The target was a DUF4258 domain-containing protein from Proteiniphilum, possibly a single domain of the full protein.

Target sequence: MEINNLKVSNHLSERMKERNLKTKWILETVQHPDEQIDIAEDETHFYKIIAEYQDKWLKVVVNKMNNIIITAYFDRNKKGK

Starting antibody Fv, numbered sequentially along each chain: VH: QVQLVQSGAEVKKPGSSVKVSCKASGGNFSRSMISWVRQAPGQGLEWMGWIRFYDGKTNYAQKFQGRVIITADESSNTAYMELNSLKSEDTAVYYCAKLDPGRIITRPPGKATGGIIWGQGTMVTVSS VL: DIVLTQTPLSLPVSLGDQASISCRSSQSISPQIIFNFLHWYLQKPGQSPKLLIYKISYRQSGVPDRFSGSGSGTDFTLKISRVEAEDLGVYFCSQENNQNIYTFGAGTKLELK

The two are predicted to dock like this:
Amino acid sequence: MEINNLKVSNHLSERMKERNLKTKWILETVQHPDEQIDIAEDETHFYKIIAEYQDKWLKVVVNKMNNIIITAYFDRNKKGK
Amino acid sequence: QVQLVQSGAEVKKPGSSVKVSCKASGGNFSRSMISWVRQAPGQGLEWMGWIRFYDGKTNYAQKFQGRVIITADESSNTAYMELNSLKSEDTAVYYCAKLDPGRIITRPPGKATGGIIWGQGTMVTVSS
Amino acid sequence: DIVLTQTPLSLPVSLGDQASISCRSSQSISPQIIFNFLHWYLQKPGQSPKLLIYKISYRQSGVPDRFSGSGSGTDFTLKISRVEAEDLGVYFCSQENNQNIYTFGAGTKLELK
Repeated sequence: MEINNLKVSNHLSERMKERNLKTKWILETVQHPDEQIDIAEDETHFYKIIAEYQDKWLKVVVNKMNNIIITAYFDRNKKGK
Repeated sequence: QVQLVQSGAEVKKPGSSVKVSCKASGGNFSRSMISWVRQAPGQGLEWMGWIRFYDGKTNYAQKFQGRVIITADESSNTAYMELNSLKSEDTAVYYCAKLDPGRIITRPPGKATGGIIWGQGTMVTVSS
Repeated sequence: DIVLTQTPLSLPVSLGDQASISCRSSQSISPQIIFNFLHWYLQKPGQSPKLLIYKISYRQSGVPDRFSGSGSGTDFTLKISRVEAEDLGVYFCSQENNQNIYTFGAGTKLELK
């Protein structure tokens, strides 16, 4: 499975089902983030407010060198709107 | 706040080697990749390669493959670039560069903190 | 390998002029390739390059708002709305790929007429 040419691990795929994470939310977060943080040269965190999900912050963690989405979840600790 | 501090200028003869250091001040290299870029007098910038600090993996530009050795010393928070078999055309200012972790807020008025930071440069002159 | 072509190579201006510098890449830099980003640097005489614009359009902290970056695909532009004396120097575009390999344009010298 791929989202925006990024690989989705079996682990993340199972977490998406458990958390009801929609593929469209992850796609929009990577393509059109509201904020992003370059943690390291190989790791970027993408953030977007998902209006469809009570305006909560979706966080998507990507390894750009391996082209893989490491994880995604609604980050209850994210500050600012 | 992270600054990259490089070793001093060097004058070298053709056929010799040079080793330039790059030390992080106000932070460390533990999760960093360090790039080396050079600039010959009056010319543009040329990427030479990088090192991933924590495991020592390197990637060299094809032009420098076989002549450049990039190393890291985690204990001293310092990266090194060694260029061998020097020629007059290797006369240049040599820079290290790295990502300073930062945030991009894409909502208008959009801004960035962090980004790519550069050392002060090290002039290497190769002359007979 | 990506080639970045800057135009013009020299841009003579008067203080207060608007300046516009073009960078064209040999390969597309698009949102679907989210890690192939184009940056702009200013290098003043005797100094290292300083990052002005990160990832096409995001001004670095401390960069005046008279600087703006734009573009998509293969065509990118840096604009200075009113040139000041401290803006003189050489402007470079650069491309960063997902393996942290950097390619640089040849530079555009912004200089007084």

Each effect reported here rests on a computed assessment of a predicted interface, so neither structures nor outcomes were measured.

The first trial combined heavy-chain S32D and I105T. S32, in CDR-H1, only grazed target E41, while I105, in CDR-H3, packed against target E35. Predicted affinity fell sharply, and the variant could not be placed on the target with confidence. An aspartate beside E41 may have brought two negative charges together, and threonine offered less nonpolar surface to the side chain of E35. Because the mutations came together, neither could be blamed alone. The starting design remained the incumbent, the best design so far.

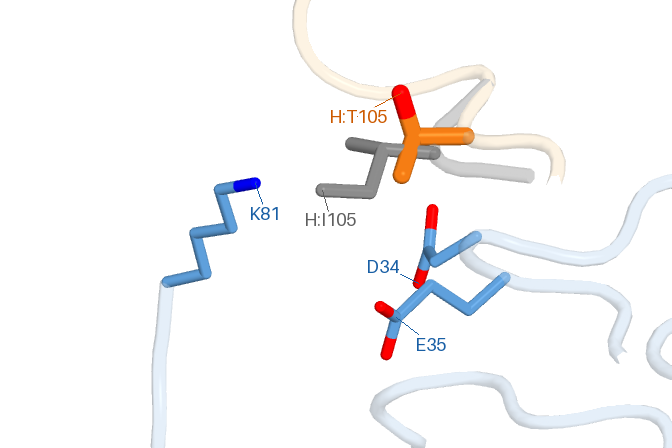
Heavy-chain I105T near target D34, E35 and K81, with the old side chain in gray, the new one in orange and target residues in blue. Dashes in these pictures mark polar contacts in a single prediction; the text counts only contacts that most of the models share.

The second trial made light-chain N100L in CDR-L3, where the asparagine packed against target E41 and hydrogen-bonded to target K64. The mutation was predicted to diminish binding and was dropped. Leucine still lay against E41, but its side chain could not form the hydrogen bond. Heavy-chain L99 also lost its packing with target D38 and A40 and its backbone hydrogen bond to E41. A polar group at light-chain position 100 therefore seemed to help seat both chains.

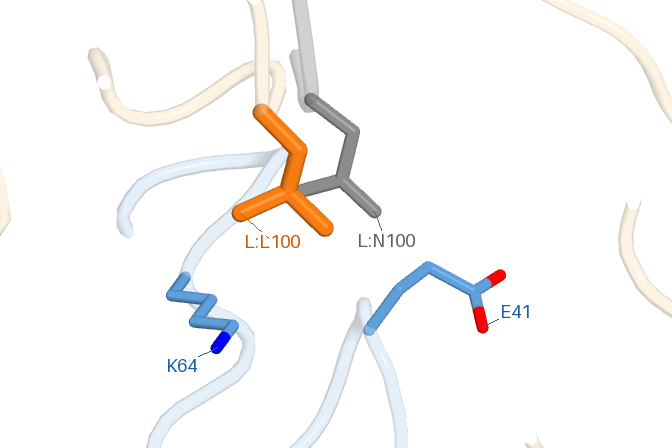
Light-chain N100L with target E41 and K64.

Heavy-chain R52I came next, replacing a CDR-H2 arginine that had no stable contact with the target. The result was a large predicted loss, and the incumbent stood. No reliable model of the complex emerged, and the original contacts did not explain why. The arginine may have supported its own loop or supplied positive charge opposite an acidic surface, roles that a short, branched, nonpolar side chain would fill poorly.

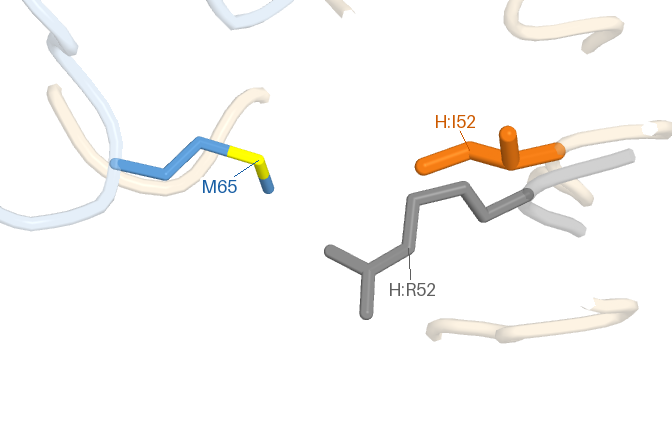
Heavy-chain R52I near target M65, with the variant superimposed on the earlier design's pose.

In the fourth trial, heavy-chain L99P altered a CDR-H3 residue that packed against target D38, A40 and E41 and made a backbone hydrogen bond to E41. Predicted affinity was essentially unchanged, so leucine was retained. Proline, which has no backbone NH, kept only the packing with E41. Heavy-chain P101 shifted from target I39 to D38, and light-chain Y54 lost its hydrogen bond to D38. The stiffer loop may have compensated for the missing contacts.

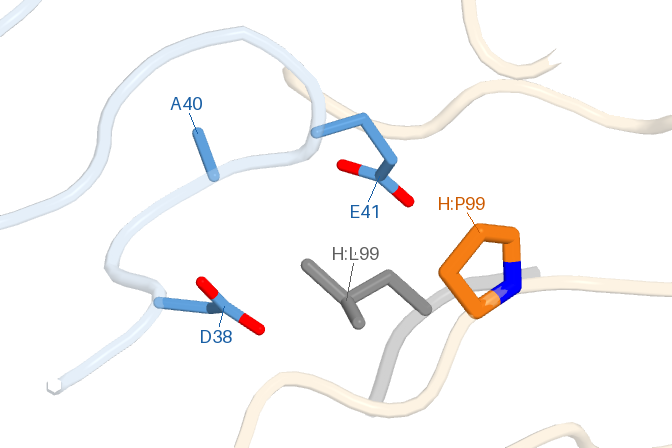
Heavy-chain L99P with target D38, A40 and E41.

The fifth trial returned to the asparagine that touched target E41 and K64, this time with light-chain N100E. Predicted affinity dropped steeply, leaving no dependable binding pose, and the mutation was discarded. Glutamate could in principle have paired with K64, but it would also have sat close to the acidic E41 and D42 of the target. Taken with the leucine result, this suggested that the position suited a side chain that was polar but uncharged.

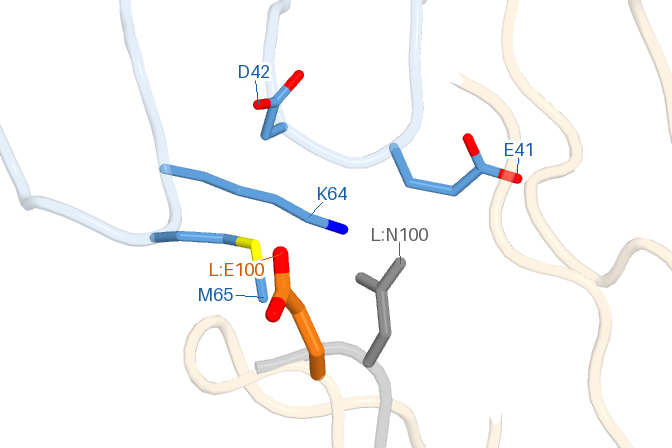
Light-chain N100E, overlaid on the earlier design's pose, with target E41, D42, K64 and M65.

Two CDR-H3 mutations, heavy-chain L99F and R103E, made up the sixth trial. L99 lay against target D38, A40 and E41. R103 formed a salt bridge with target E35 and packed against I37, although it was also near the like charge of target K78. Together the mutations were predicted to diminish binding greatly, and neither was kept. The model could not settle on a complex. Reversing the charge at position 103 probably turned attraction to E35 into repulsion, and phenylalanine may have been too bulky for a site that accepted leucine or proline. The trial could not separate these effects.

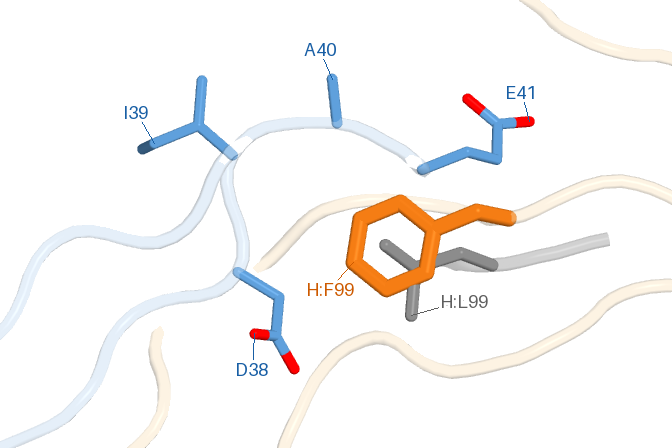
Heavy-chain L99F with target D38, I39, A40 and E41.

The seventh trial tested heavy-chain S32I alone, at the serine that brushed target E41. A predicted loss followed, and the serine stayed. Isoleucine made no lasting contact of its own. Its heavy-chain neighbor M33 lost a backbone hydrogen bond to E41 and its packing with target M65, while heavy-chain L99 left target D38. Heavy-chain R52 and T106 gained packing with target E41 and Q36, respectively, but heavy-chain D100 came close to the like-charged D38. A larger residue at position 32 may have displaced the surrounding loops, a reading also compatible with the earlier aspartate variant.

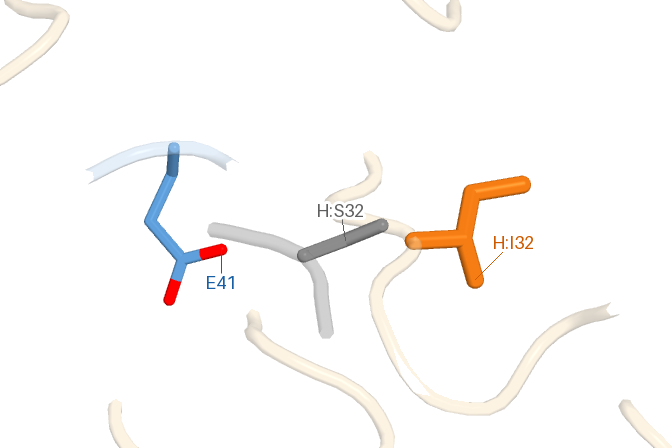
Heavy-chain S32I near target E41.

Light-chain Q60I, the eighth trial, changed a CDR-L2 residue with no persistent target contact. Predicted affinity rose, and this variant became the incumbent. Isoleucine did not engage the target either, and the only new contact was packing between light-chain N100 and target M65. The effect was presumably indirect, perhaps a small adjustment in how the antibody's loops were supported, but the contacts gave no firm explanation.

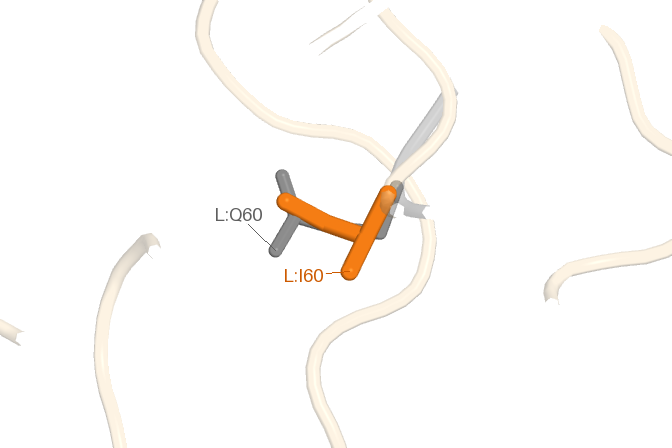
Light-chain Q60I, with no target residue close enough to be drawn.

On that background, the ninth trial paired light-chain Q32N and N98D. Q32, in CDR-L1, made glancing contact with target N4 and Q31. N98, in CDR-L3, packed against target K64 and hydrogen-bonded to its backbone and to target N67. The pair brought a large predicted loss and was set aside. No convincing pose remained to inspect. Aspartate resembles asparagine in shape but lacks its side-chain hydrogen-bond donor, so it may have been unable to bond to the backbone carbonyl of K64. Shortening Q32 could also have contributed.

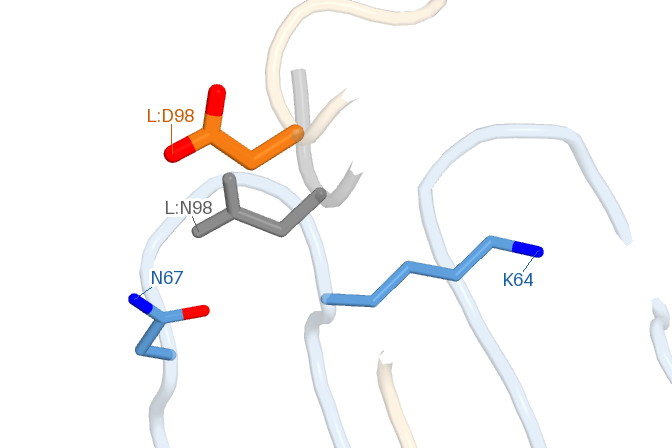
Light-chain N98D with target K64 and N67.

The tenth trial combined heavy-chain I105T with light-chain K55D. I105 packed against target E35, and K55, in CDR-L2, formed a salt bridge with target D38. Predicted affinity fell far below that of the incumbent, which was kept. T105 made a backbone hydrogen bond with target Q36 in place of the E35 packing, and D55 had no consistent contact. Light-chain F35 gained packing with target T44, but heavy-chain L99 lost D38 and heavy-chain T106 lost its hydrogen bond to the backbone of target P33. Repulsion between the new aspartate and D38 was a plausible cause. However, I105T had now appeared in two large predicted losses without being tested alone, so its share was unknown.

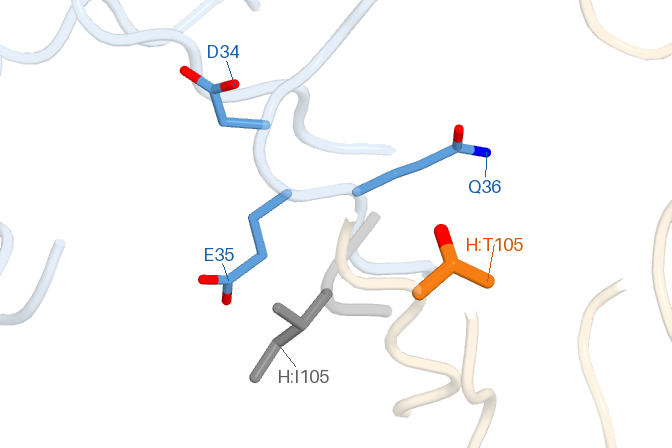
Heavy-chain I105T with target D34, E35 and Q36.

In the eleventh trial, heavy-chain T106P was joined by light-chain Q99L. T106, in CDR-H3, made hydrogen bonds to the backbone of target P33 and D34. Q99, in CDR-L3, packed against target M65 and hydrogen-bonded to its backbone. The combination was predicted to boost binding greatly, and both mutations passed into the new incumbent. Yet P106 only skimmed target D34 and E35, and light-chain L99 scarcely reached target N67.

The new contacts lay elsewhere. Heavy-chain R52 now packed against M65 and hydrogen-bonded to its backbone, and heavy-chain R31 gained packing with target D42. Heavy-chain W50 left M65, while light-chain Y54 and K55 gave up their interactions with target D38. Proline may have fixed CDR-H3 in a favorable shape, or removing the glutamine may have freed M65 for R52. Neither mutation was isolated, so the predicted gain belonged to the pair.

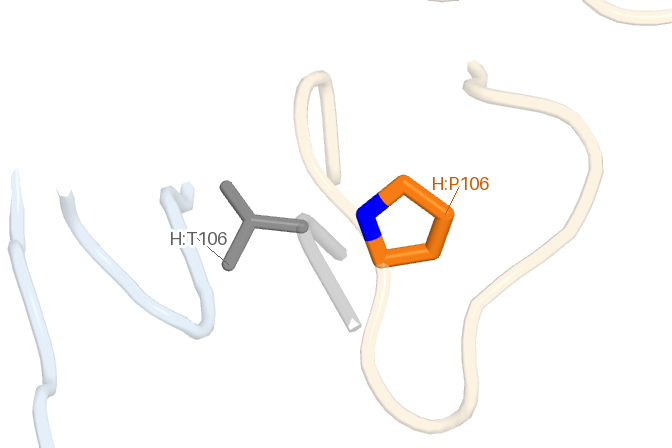
Heavy-chain T106P, with the old binder superimposed on the new pose and no target residue near enough to be drawn.

The twelfth trial introduced heavy-chain G102H at a CDR-H3 glycine whose backbone hydrogen-bonded to that of target D38. Predicted affinity fell sharply, and glycine was retained. Histidine hardly touched D38. Instead, the adjacent heavy-chain R103 took over the backbone bond, packed against D38 and formed a salt bridge with it. Meanwhile, heavy-chain R31 lost its packing with target D42, and heavy-chain R52 lost its contacts with target M65. The loop appeared to have slipped along the target strand, probably because the original arrangement depended on the small size or backbone freedom of glycine.

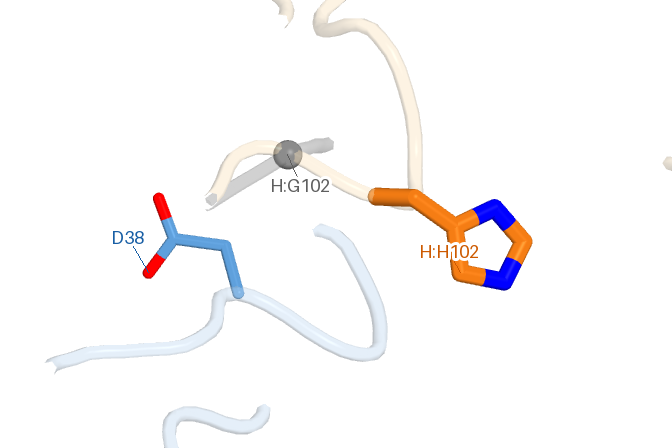
Heavy-chain G102H with target D38.

Heavy-chain R31E was the thirteenth trial. This CDR-H1 arginine formed salt bridges with target D42 and E43, packed against A40 and D42, and shared a backbone hydrogen bond with E41. The mutation was predicted to diminish binding severely and was not carried forward. The complex could no longer be modelled with confidence. Glutamate would have removed both salt bridges and faced three consecutive acidic residues, making this the clearest single-mutation evidence for charge complementarity.

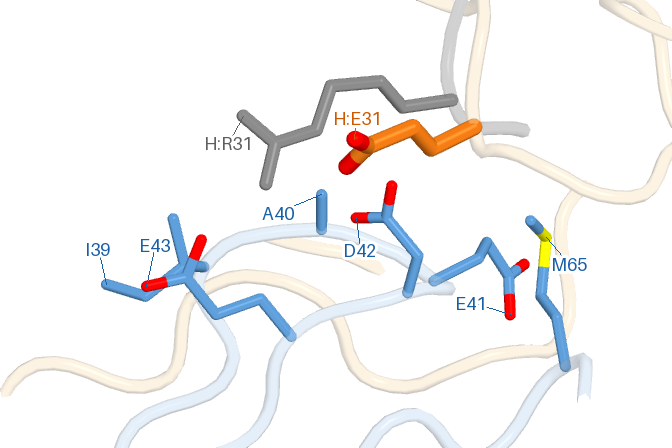
Heavy-chain R31E, placed on the earlier design's pose, with target I39, A40, E41, D42, E43 and M65.

The fourteenth trial made light-chain I33N in CDR-L1, where isoleucine lightly touched target N4 and Q31. The outcome was a predicted loss, so the incumbent held. Asparagine made no steady contact, and no other contact changed, which left little to explain the result. The nonpolar side chain may have helped shape the loop that presented the neighboring light-chain I34 to the target.

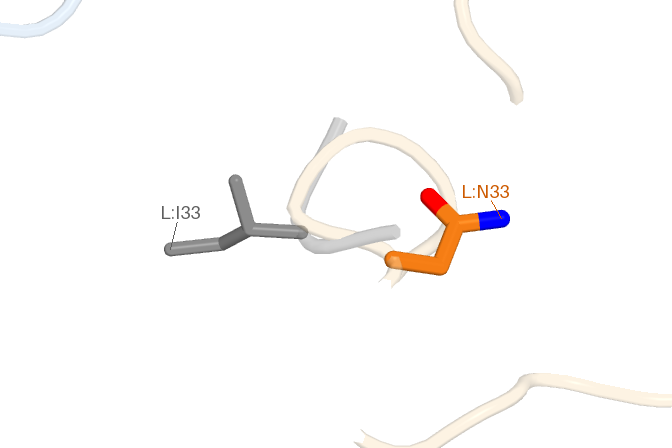
Light-chain I33N, with the old binder overlaid on the new pose and no target residue within drawing range.

The fifteenth trial exchanged one isomer for another with heavy-chain I104L. This CDR-H3 isoleucine packed against target Q36 and made a backbone hydrogen bond with it. Predicted affinity fell, and isoleucine was kept. Leucine preserved the backbone bond but packed against target D38 instead of Q36. Isoleucine branches nearer the backbone and favors extended conformations, which may have suited a loop running alongside a target strand.

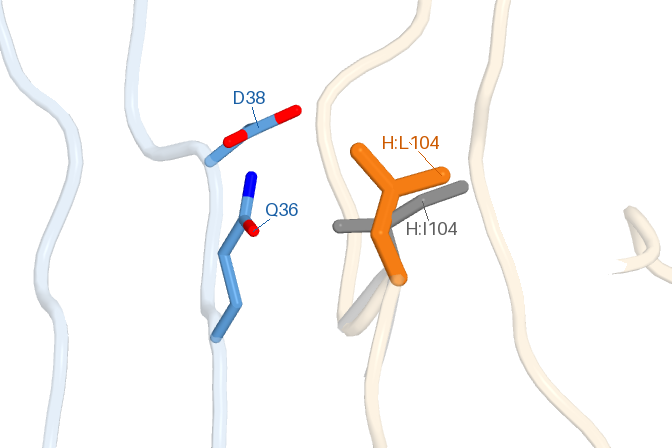
Heavy-chain I104L with target Q36 and D38.

The best design overall was the one from the eleventh trial, carrying heavy-chain T106P and light-chain Q60I and Q99L. It had a confidently modelled interface and a large predicted gain over the start.

Final sequence: VH: QVQLVQSGAEVKKPGSSVKVSCKASGGNFSRSMISWVRQAPGQGLEWMGWIRFYDGKTNYAQKFQGRVIITADESSNTAYMELNSLKSEDTAVYYCAKLDPGRIIPRPPGKATGGIIWGQGTMVTVSS VL: DIVLTQTPLSLPVSLGDQASISCRSSQSISPQIIFNFLHWYLQKPGQSPKLLIYKISYRISGVPDRFSGSGSGTDFTLKISRVEAEDLGVYFCSQENNLNIYTFGAGTKLELK

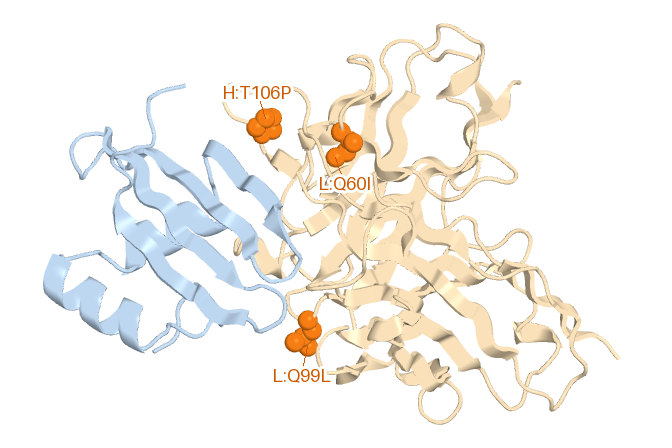
The final complex, with the target in pale blue, the binder in pale orange and side chains that differ from the start as orange spheres.

Against this target, the predictions favored a binder that followed the strand from D34 to A40 with backbone hydrogen bonds and met its acidic surface with positive charge. In the heavy chain, CDR-H3 did best with glycine at 102 opposite target D38 and isoleucine at 104 against target Q36. Position 99 accepted leucine or proline beside target E41, and I105 packed against target E35 and Q36. Heavy-chain arginines supplied the salt bridges: R31 to target D42 and E43, R103 to E35, and R107 to D34. Heavy-chain R52 hydrogen-bonded to target M65 and N66 and, with heavy-chain M33 and Y54, packed around M65.

In the light chain, the preferred design placed the nonpolar I34 against target L6 and V30, and used Y54 and K55 to hydrogen-bond to target Q36. It also kept isoleucine at 33 and neutral asparagines at 98 and 100. The three retained mutations made little or no direct contact and presumably worked by positioning other residues.

The predictions argued against added negative charge near the target's acidic residues. Every variant with a new aspartate or glutamate suffered a large predicted loss, although only heavy-chain R31E and light-chain N100E were tested singly. They also disfavored extra bulk at heavy-chain positions 32 and 102, and the replacement of heavy-chain R52 with a nonpolar residue, even when that arginine appeared to touch nothing.